Substitutions in an antibody Fv modelled against a phage tail assembly protein

The target was a phage tail assembly protein from Pseudomonadota, or possibly one domain of it: MSKQATAEVELDSPIKRDGGDVTTLTLRKPMSGELRGLSLADLLNLEVDAITRVLPRISTPVLTEQEARNMDPADLVACGGEISSFLLPKRLKG

The starting Fv, numbered sequentially along each chain: VH: QVHLVQSGSELKKPGASVKVSCKASGYSLTDLLIKWVRQAPGQGLEWMGWILPEFNLPAYAQGFTGRFVFSLDTSVDTAFLEISSLKTEDTGIYYCATIYIDDDDDDDDDGKVVSVWGRGTLVTVSS VL: QSVLTQPPSASGTPGQSVNISCSGSSSIIRHLYVYWYQQLPGTAPKLLIYRDNKRQSGVPDRFSGSKSDTSASLAISGLRSEDEADYYCATSPKTGIYTLFGGGTKLTVL

In silico complex, binder last:
């Protein structure tokens, strides 16, 4: 059983929720099923629509689609960077 | 070590097609990321997109999703850019480029970044 | 949709230092790597600086890069006439895939 890679993102703009704001997201490496309907190329290019659709599938706490669509753009870029880092082979991370 | 050798200049009329080649040597094409970059006359560099041969996966920047096609022939280590329905605004120099980490040396560093560009292919589209 | 803004031109005299800036959205450039390219007249671009501040092999140490939350800068000390070129910043995610070029800066050495 392989360990699932994770990354933490501290949000510049916490997500408001009843019972307390979300200030940190833990993202896990997406499995192939979690990429279904998404373009790998769009994720690697930091396309906003791709990032916002994958986040609810891989975040802890689980985000809603509406929460992801309403995130601060800088926080989305931070999340997208970690997602892209999961998906690209080390030799190409020049 | 890696060299990217591009095909020669092209003179075309509007409505024609062109296919620019980018031959890799010194490294297997399947181990590279090939980026395509356009530079219109007197203008800056413009990202067109990339292709990952390992995954057979092209990606295009916004504005390059229609008439532009990236492809490969791995048997001759060559990447291609095809532009269909040429317009005069397609005139420019088209570069292929790659960047990767080369971990051949046993230095104290985390691997050495290698960046290589082709010399460019001038495509001129005029009526 | 991000825009990287560079001054269209810069100038200096031999022996001086010059800085070329590259500005983007403050939150976005903070989360991306910045690369610097030199394009000599009639030639392909050449990588000078990768990952904000690391000098490519063969690049003289008079070229250096730095980055803040809102901008990046290429510094060139001890200017020489052969430094006359166009200079581009570019950003990429941590993966090294480039996603955006700056508009370029024409450096003139007087």
């Amino acid at each position: 059983m392989s360990k699932q890679a994770t990354a933490e993102v501290e949000l510049d703009s916490p997500i408001k929720r009843d019972g307390g704001d979300v200030t940190t997201l833990t993202l896990r490496k997406p499995m192939s099923g979690e990429l279904r309907g998404l373009s790998l190329a769009d994720l690697l290019n930091l396309e906003v629509d791709a990032i916002t659709r994958v986040l609810p599938r891989i975040s802890t706490p689980v985000l809603t689609e509406q929460e992801a669509r309403n995130m601060d753009p800088a926080d989305l870029v931070a999340c997208g960077g970690e997602i892209s880092s999961f998906l690209l082979p080390k030799r190409l991370k020049g | 070590q890696v060299h990217l050798v591009q095909s020669g200049s092209e003179l075309k009329k509007p409505g024609a097609s062109v296919k620019v080649s980018c031959k890799a040597s010194g490294y297997s094409l399947t181990d590279l990321l090939i980026k395509w970059v356009r530079q219109a006359p007197g203008q800056g560099l413009e990202w067109m997109g990339w292709i990952l041969p390992e995954f057979n996966l092209p990606a295009y920047a916004q504005g390059f999703t229609g008439r532009f096609v990236f492809s490969l022939d791995t048997s001759v280590d060559t990447a291609f850019l095809e532009i269909s329905s040429l317009k005069t605004e397609d005139t420019g120099i088209y570069y292929c480029a790659t960047i990767y980490i080369d971990d051949d040396d046993d230095d104290d560093d985390d691997g050495k970044v290698v960046s290589v560009w082709g010399r460019g292919t001038l495509v001129t589209v005029s009526s | 949709q991000s825009v990287l803004t560079q001054p269209p031109s810069a100038s200096g005299t031999p022996g001086q230092s010059v800085n070329i800036s590259c500005s983007g959205s403050s939150s976005i450039i903070r989360h991306l790597y910045v690369y610097w390219y030199q394009q000599l007249p009639g030639t392909a671009p050449k990588l000078l600086i990768y990952r904000d501040n690391k000098r490519q092999s063969g690049v003289p140490d008079r070229f250096s890069g730095s980055k803040s939350d809102t901008s990046a800068s290429l510094a060139i000390s001890g200017l020489r006439s052969e430094d006359e070129a166009d200079y581009y910043c570019a950003t990429s995610p941590k993966t090294g895939i480039y996603t955006l070029f700056g508009g370029g800066t024409k450096l003139t050495v007087l």

All structures and effects below came from a structure prediction model, and real binding may differ.

The first step put tryptophan in place of light-chain Gly96, a CDR-L3 residue that only grazed Gly94 at the end of the target sequence. The variant was predicted to bind about as tightly as the starting design, which remained the reference. The indole lay against the target's Leu92, Lys93 and Gly94, but nearby contacts shifted, and light-chain Tyr35 lost its hydrogen bond to the target's Gly94 backbone. The gains and losses may have cancelled.

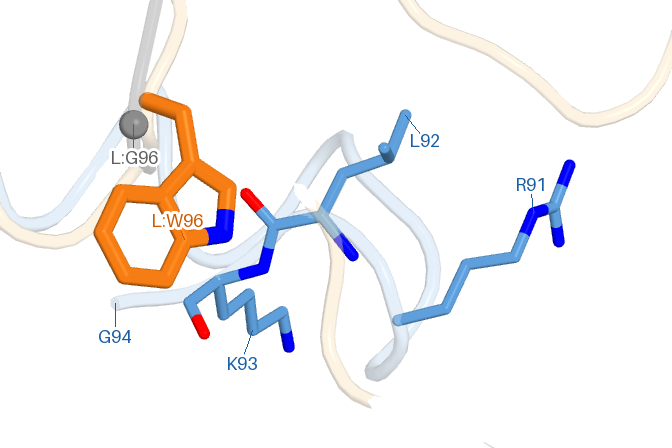
Tryptophan (orange) in place of light-chain Gly96 (gray), with the target's Arg91, Leu92, Lys93 and Gly94 in blue. Only one of the repeated predictions is pictured each time, with dashes for its possible hydrogen bonds; some don't hold up in repeat predictions, and the text doesn't count them.

Next came arginine in place of heavy-chain Ile101 in CDR-H3. The isoleucine rested on the target's Arg91, Lys93 and Gly94 and made a backbone-to-backbone hydrogen bond with Arg91. This yielded a binder expected to grip more firmly, and it became the reference. Arginine kept that bond, packed along the target's Lys90, Arg91 and Lys93, and added a hydrogen bond to the Lys93 backbone. Heavy-chain Asp106 also gained a bond to the target's Lys90. The long side chain's reach apparently outweighed having a positive charge near that lysine.

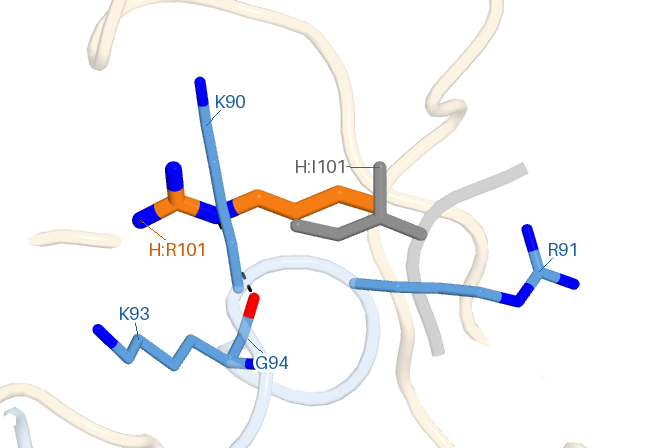
Arginine in place of heavy-chain Ile101, with the target's Lys90, Arg91, Lys93 and Gly94.

Isoleucine was then tried in place of light-chain Leu32, which sat against the target's Val77 from CDR-L1. Predicted affinity was about level, so leucine stayed. Isoleucine only brushed the valine, which suggests that this small hydrophobic contact did not need an exact fit.

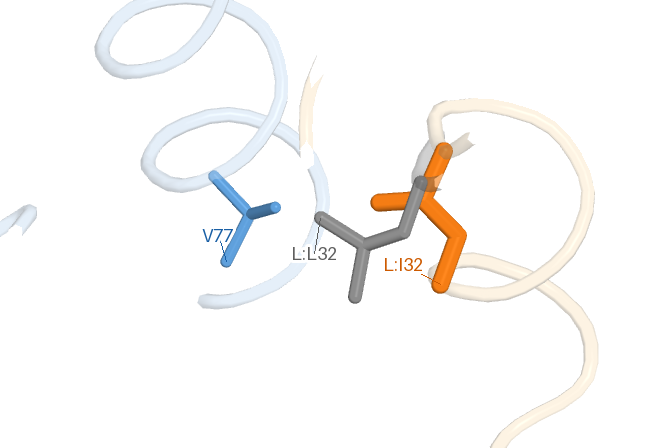
Isoleucine in place of light-chain Leu32, with the target's Val77.

In CDR-H1, tyrosine went in place of heavy-chain Leu32, which had only slight contact with the target's Leu92. Swapped into the reference, it impaired modelled binding and was dropped. The ring merely skimmed the target's Arg91 and Leu92, and the contacts did not explain the loss.

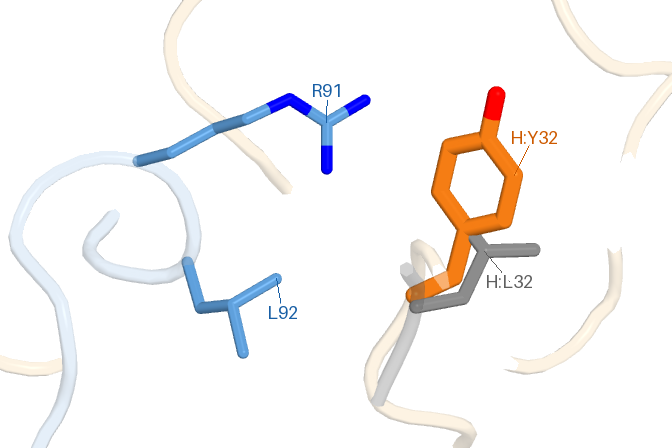
Tyrosine in place of heavy-chain Leu32, with the target's Arg91 and Leu92.

Valine in place of heavy-chain Leu52 shortened a CDR-H2 side chain that also grazed the target's Leu92. The model suggested that this hindered recognition, and the reference was kept. Valine still grazed the same leucine, and heavy-chain Phe55 even gained contact with the target's Pro89, so the interface offered no clear cause.

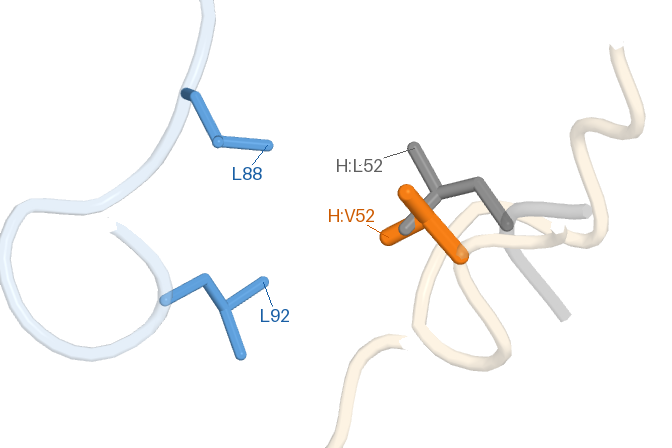
Valine in place of heavy-chain Leu52, with the target's Leu88 and Leu92.

Aspartate in place of heavy-chain Arg101 reversed the charge of the residue lying along the target's Lys90, Arg91 and Lys93. This variant was predicted to bind less tightly than the reference. Of the arginine's contacts, only the backbone bond to the target's Arg91 survived, and heavy-chain Asp106 lost its bond to the target's Lys90. An acid looks attractive beside such a basic stretch, but it formed no salt bridge, probably because it was too short.

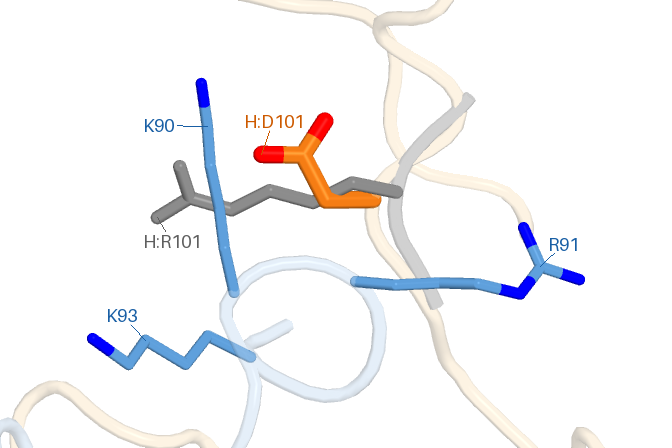
Aspartate in place of heavy-chain Arg101, with the target's Lys90, Arg91 and Lys93.

Threonine in place of heavy-chain Arg101 put a small, neutral side chain beside the same basic stretch. The resulting binder was expected to hold the target less firmly than the reference. Threonine hydrogen-bonded to the backbone of the target's Arg91 and Lys93, but the arginine's packing was gone, as was light-chain Ile97's contact with the target's Leu88. Hydrogen bonds alone seemed not to replace a long side chain.

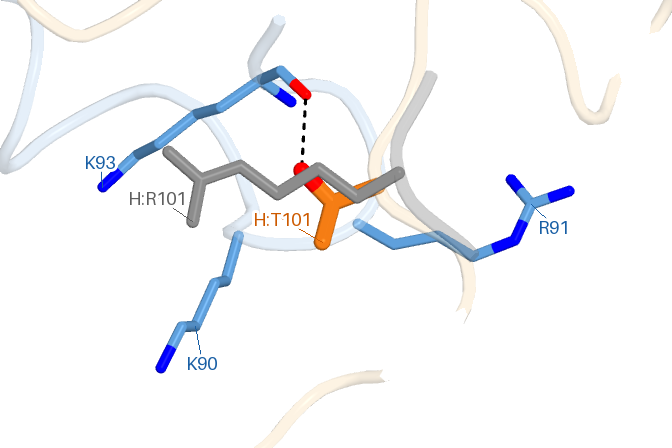
Threonine in place of heavy-chain Arg101, with the target's Lys90, Arg91 and Lys93.

The next step put aspartate in place of heavy-chain Leu33, a CDR-H1 residue that leaned on the target's Leu92. Predicted affinity fell sharply, and leucine was retained. Aspartate still touched that residue, while light-chain Ile97 lost contact with the target's Leu44. The likely cost was pressing a carboxylate against a hydrophobic side chain, where it would give up water without gaining a charged partner.

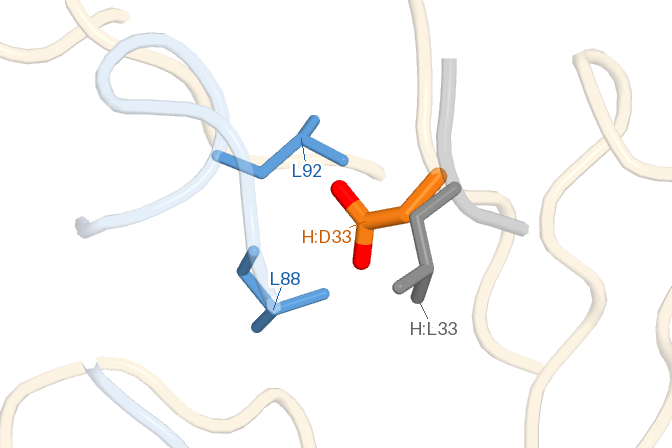
Aspartate in place of heavy-chain Leu33, with the target's Leu88 and Leu92.

Asparagine was tried in place of heavy-chain Arg101, again altering the residue that ran along the target's Lys90, Arg91 and Lys93. Introduced into the reference, it weakened computed binding, so arginine stayed. Like aspartate, it kept only the backbone bond to the target's Arg91. With acidic and neutral replacements both falling short, and isoleucine before them, length combined with a polar tip looked more important here than charge matching.

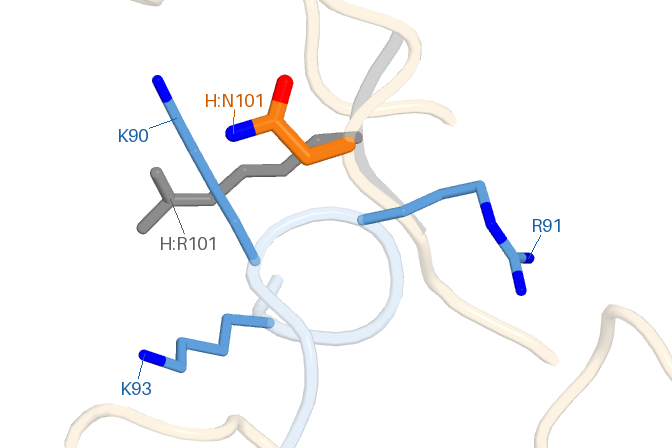
Asparagine in place of heavy-chain Arg101, with the target's Lys90, Arg91 and Lys93.

Valine in place of light-chain Ile97 trimmed a CDR-L3 side chain that bridged the target's Leu44 and Leu88. The model pointed to poorer recognition, and the substitution was discarded. Valine reached only Leu88, so the missing carbon probably left a gap in the hydrophobic packing. A new salt bridge from heavy-chain Asp106 to the target's Lys90 did not compensate.

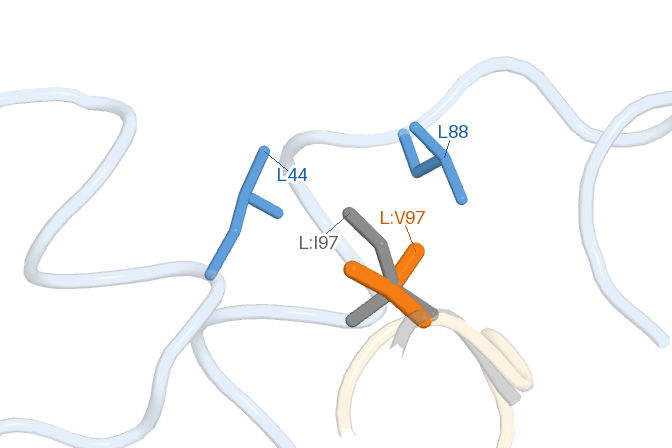
Valine in place of light-chain Ile97, with the target's Leu44 and Leu88.

Methionine then went in place of heavy-chain Trp50 in CDR-H2, whose ring covered the target's Ala41 and Leu44 and hydrogen-bonded to Asn45. The variant was predicted to bind far less tightly than the reference. Methionine touched only the target's Leu44, although heavy-chain Ala59 picked up contact with the target's Ala41. Tryptophan offers a broad, rigid face and a hydrogen bond donor together, and this helical patch probably needed both.

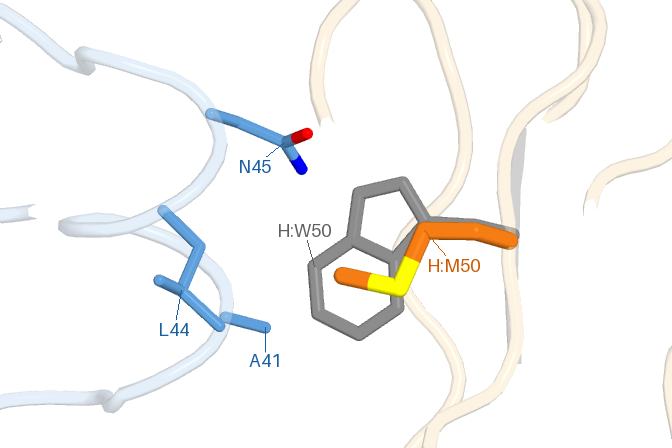
Methionine in place of heavy-chain Trp50, with the target's Ala41, Leu44 and Asn45.

Leucine in place of light-chain Ile97 moved the branch point of the side chain spanning the target's Leu44 and Leu88. This gave a binder with a weaker expected grip, so isoleucine stayed. Leucine still touched both residues, and no contact was lost to account for the drop. Taken with the valine result, it hinted that shape mattered here as well as reach.

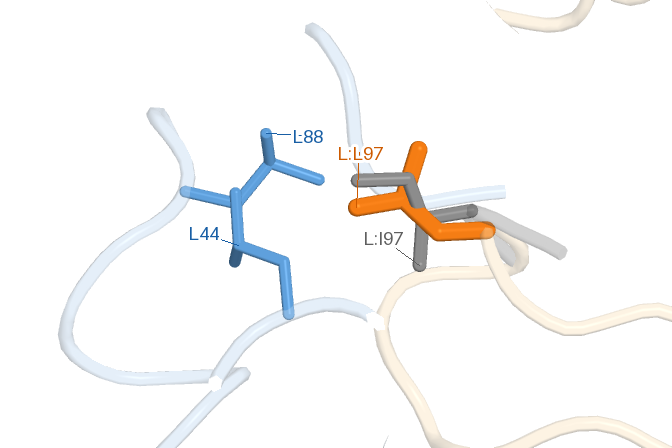
Leucine in place of light-chain Ile97, with the target's Leu44 and Leu88.

In CDR-L2, tyrosine went in place of light-chain Arg51, which hydrogen-bonded to the backbone of the target's Gly94. The predicted result was a large loss of affinity, and the reference stood. Tyrosine lay against the glycine without making the bond. Heavy-chain Arg101 also stopped packing on the target's Arg91, and heavy-chain Asp106 lost its bond to the target's Lys90. Arginine's guanidinium suits exposed backbone oxygens, and it may have helped hold the whole tail in position.

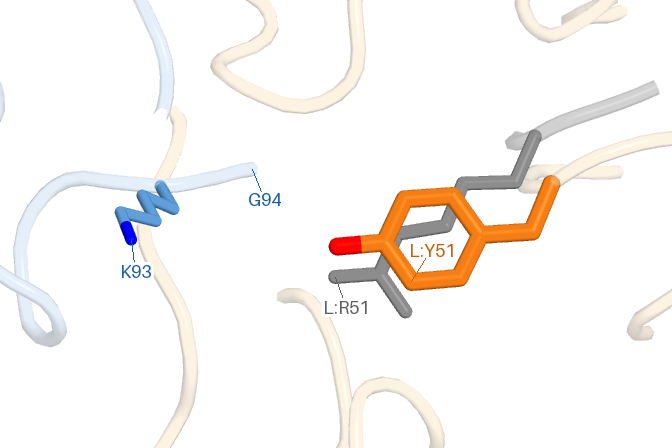
Tyrosine in place of light-chain Arg51, with the target's Lys93 and Gly94.

Asparagine in place of light-chain Gly96 added a polar side chain where there had been only a glancing contact with the target's Gly94. Placed in the reference, it left modelled binding about the same and was not adopted. Asparagine rested on the target's Gly94, but light-chain Thr95 lost its backbone bond to that residue. As with tryptophan, a new contact seemed to come at the expense of an existing one.

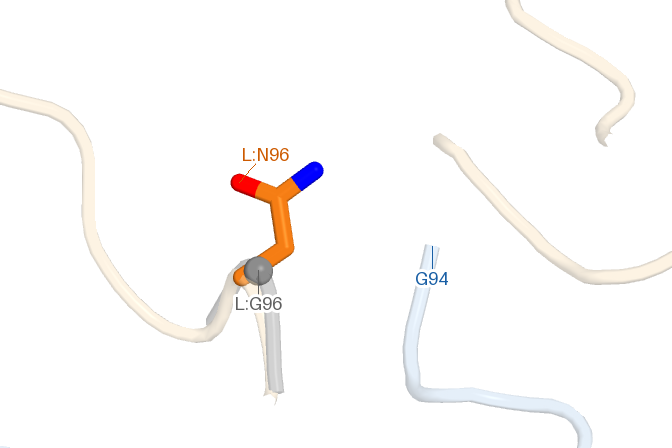
Asparagine in place of light-chain Gly96, with the target's Gly94.

Arginine was next tried in place of light-chain His31, a CDR-L1 residue seated on the target's Ala74 and Ala78. The model suggested improved recognition, and this variant became the reference. Arginine kept both alanine contacts, formed salt bridges with the target's Asp12 and Asp75, and hydrogen-bonded to the backbone of its Glu10 and Ala74. The likely explanation was that the aliphatic stem covered the helix while the charged tip reached acids that histidine had not engaged.

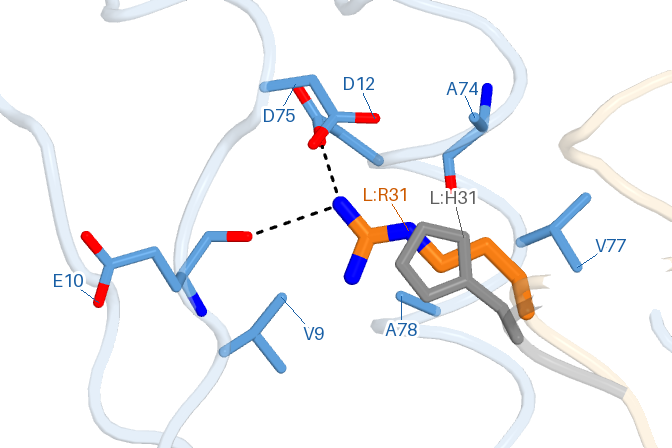
Arginine in place of light-chain His31, with the target's Glu10, Asp12, Ala74, Asp75 and Ala78 among the residues drawn.

Valine in place of light-chain Tyr98 removed a CDR-L3 ring that lay against the target's Asn45 and Leu46. The variant was predicted to bind more tightly and took over as the reference. Valine touched only the target's Asn45 and nothing was gained elsewhere, so the contacts did not explain the improvement. A compact residue branched near the backbone may simply have suited the loop better.

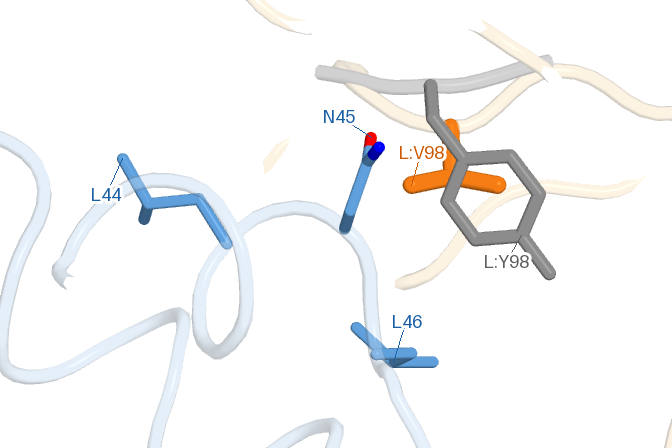
Valine in place of light-chain Tyr98, with the target's Leu44, Asn45 and Leu46.

Leucine then went in place of light-chain Val98, lengthening the side chain that touched the target's Asn45. This yielded a binder expected to grip less firmly, so valine was kept. Despite its greater size, leucine made no consistent contact with the target. Since tyrosine had also fared worse than valine, the position seemed to prefer a small side chain.

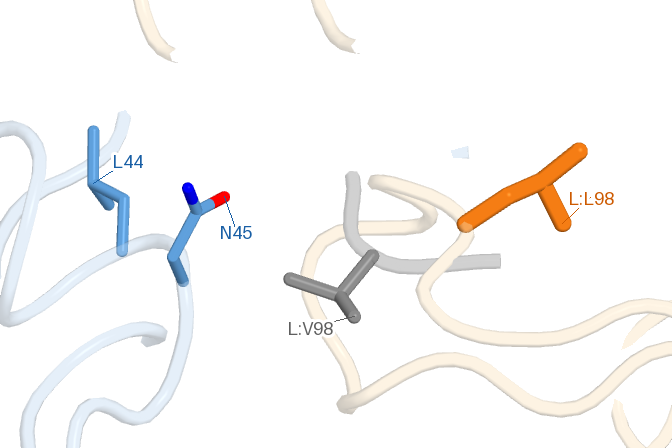
Leucine in place of light-chain Val98, with the target's Leu44 and Asn45.

The best design carried heavy-chain Arg101, light-chain Arg31 and light-chain Val98. It was predicted to bind far better than the starting design, though confidence in its modelled interface was only moderate. Its sequence was: VH: QVHLVQSGSELKKPGASVKVSCKASGYSLTDLLIKWVRQAPGQGLEWMGWILPEFNLPAYAQGFTGRFVFSLDTSVDTAFLEISSLKTEDTGIYYCATIYRDDDDDDDDDGKVVSVWGRGTLVTVSS VL: QSVLTQPPSASGTPGQSVNISCSGSSSIIRRLYVYWYQQLPGTAPKLLIYRDNKRQSGVPDRFSGSKSDTSASLAISGLRSEDEADYYCATSPKTGIVTLFGGGTKLTVL

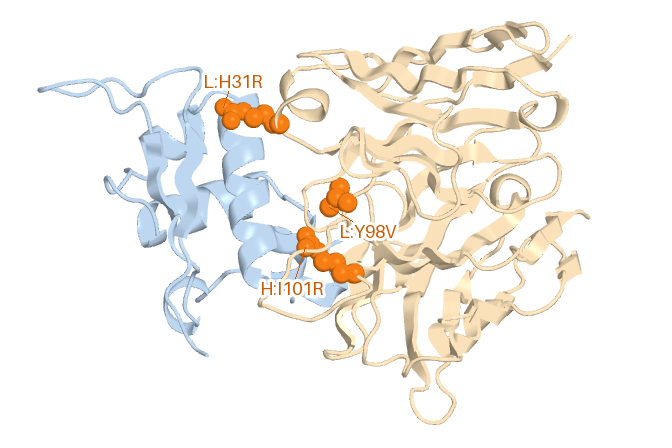
The final complex, with the target in pale blue, the binder in pale orange and the side chains that differ from the start as orange spheres.

Overall, the predictions favored closely fitted hydrophobic side chains around the target's Ala41, Leu44, Leu88 and Leu92. That meant heavy-chain Trp50, with its added hydrogen bond to the target's Asn45, light-chain Ile97 in preference to valine or leucine, and a nonpolar residue at heavy-chain 33. Beside the target's Asn45, compact valine did best at light-chain 98.

They also favored arginine in two quite different settings. At light-chain 31, it joined light-chain Arg30 at the target's acidic patch around Asp12 and Asp75. Along the target's basic tail, from Lys90 to Gly94, heavy-chain Arg101 and light-chain Arg51 engaged the backbone, and the former also packed along the tail.

The models argued against short polar or acidic residues at heavy-chain 101, an acid against the target's Leu92, and giving up the hydrogen bonding of heavy-chain Trp50 or light-chain Arg51. They also preferred the original leucines at heavy-chain 32 and 52, despite their marginal contacts. Light-chain 32 and 96 tolerated the substitutions tried, with no predicted benefit.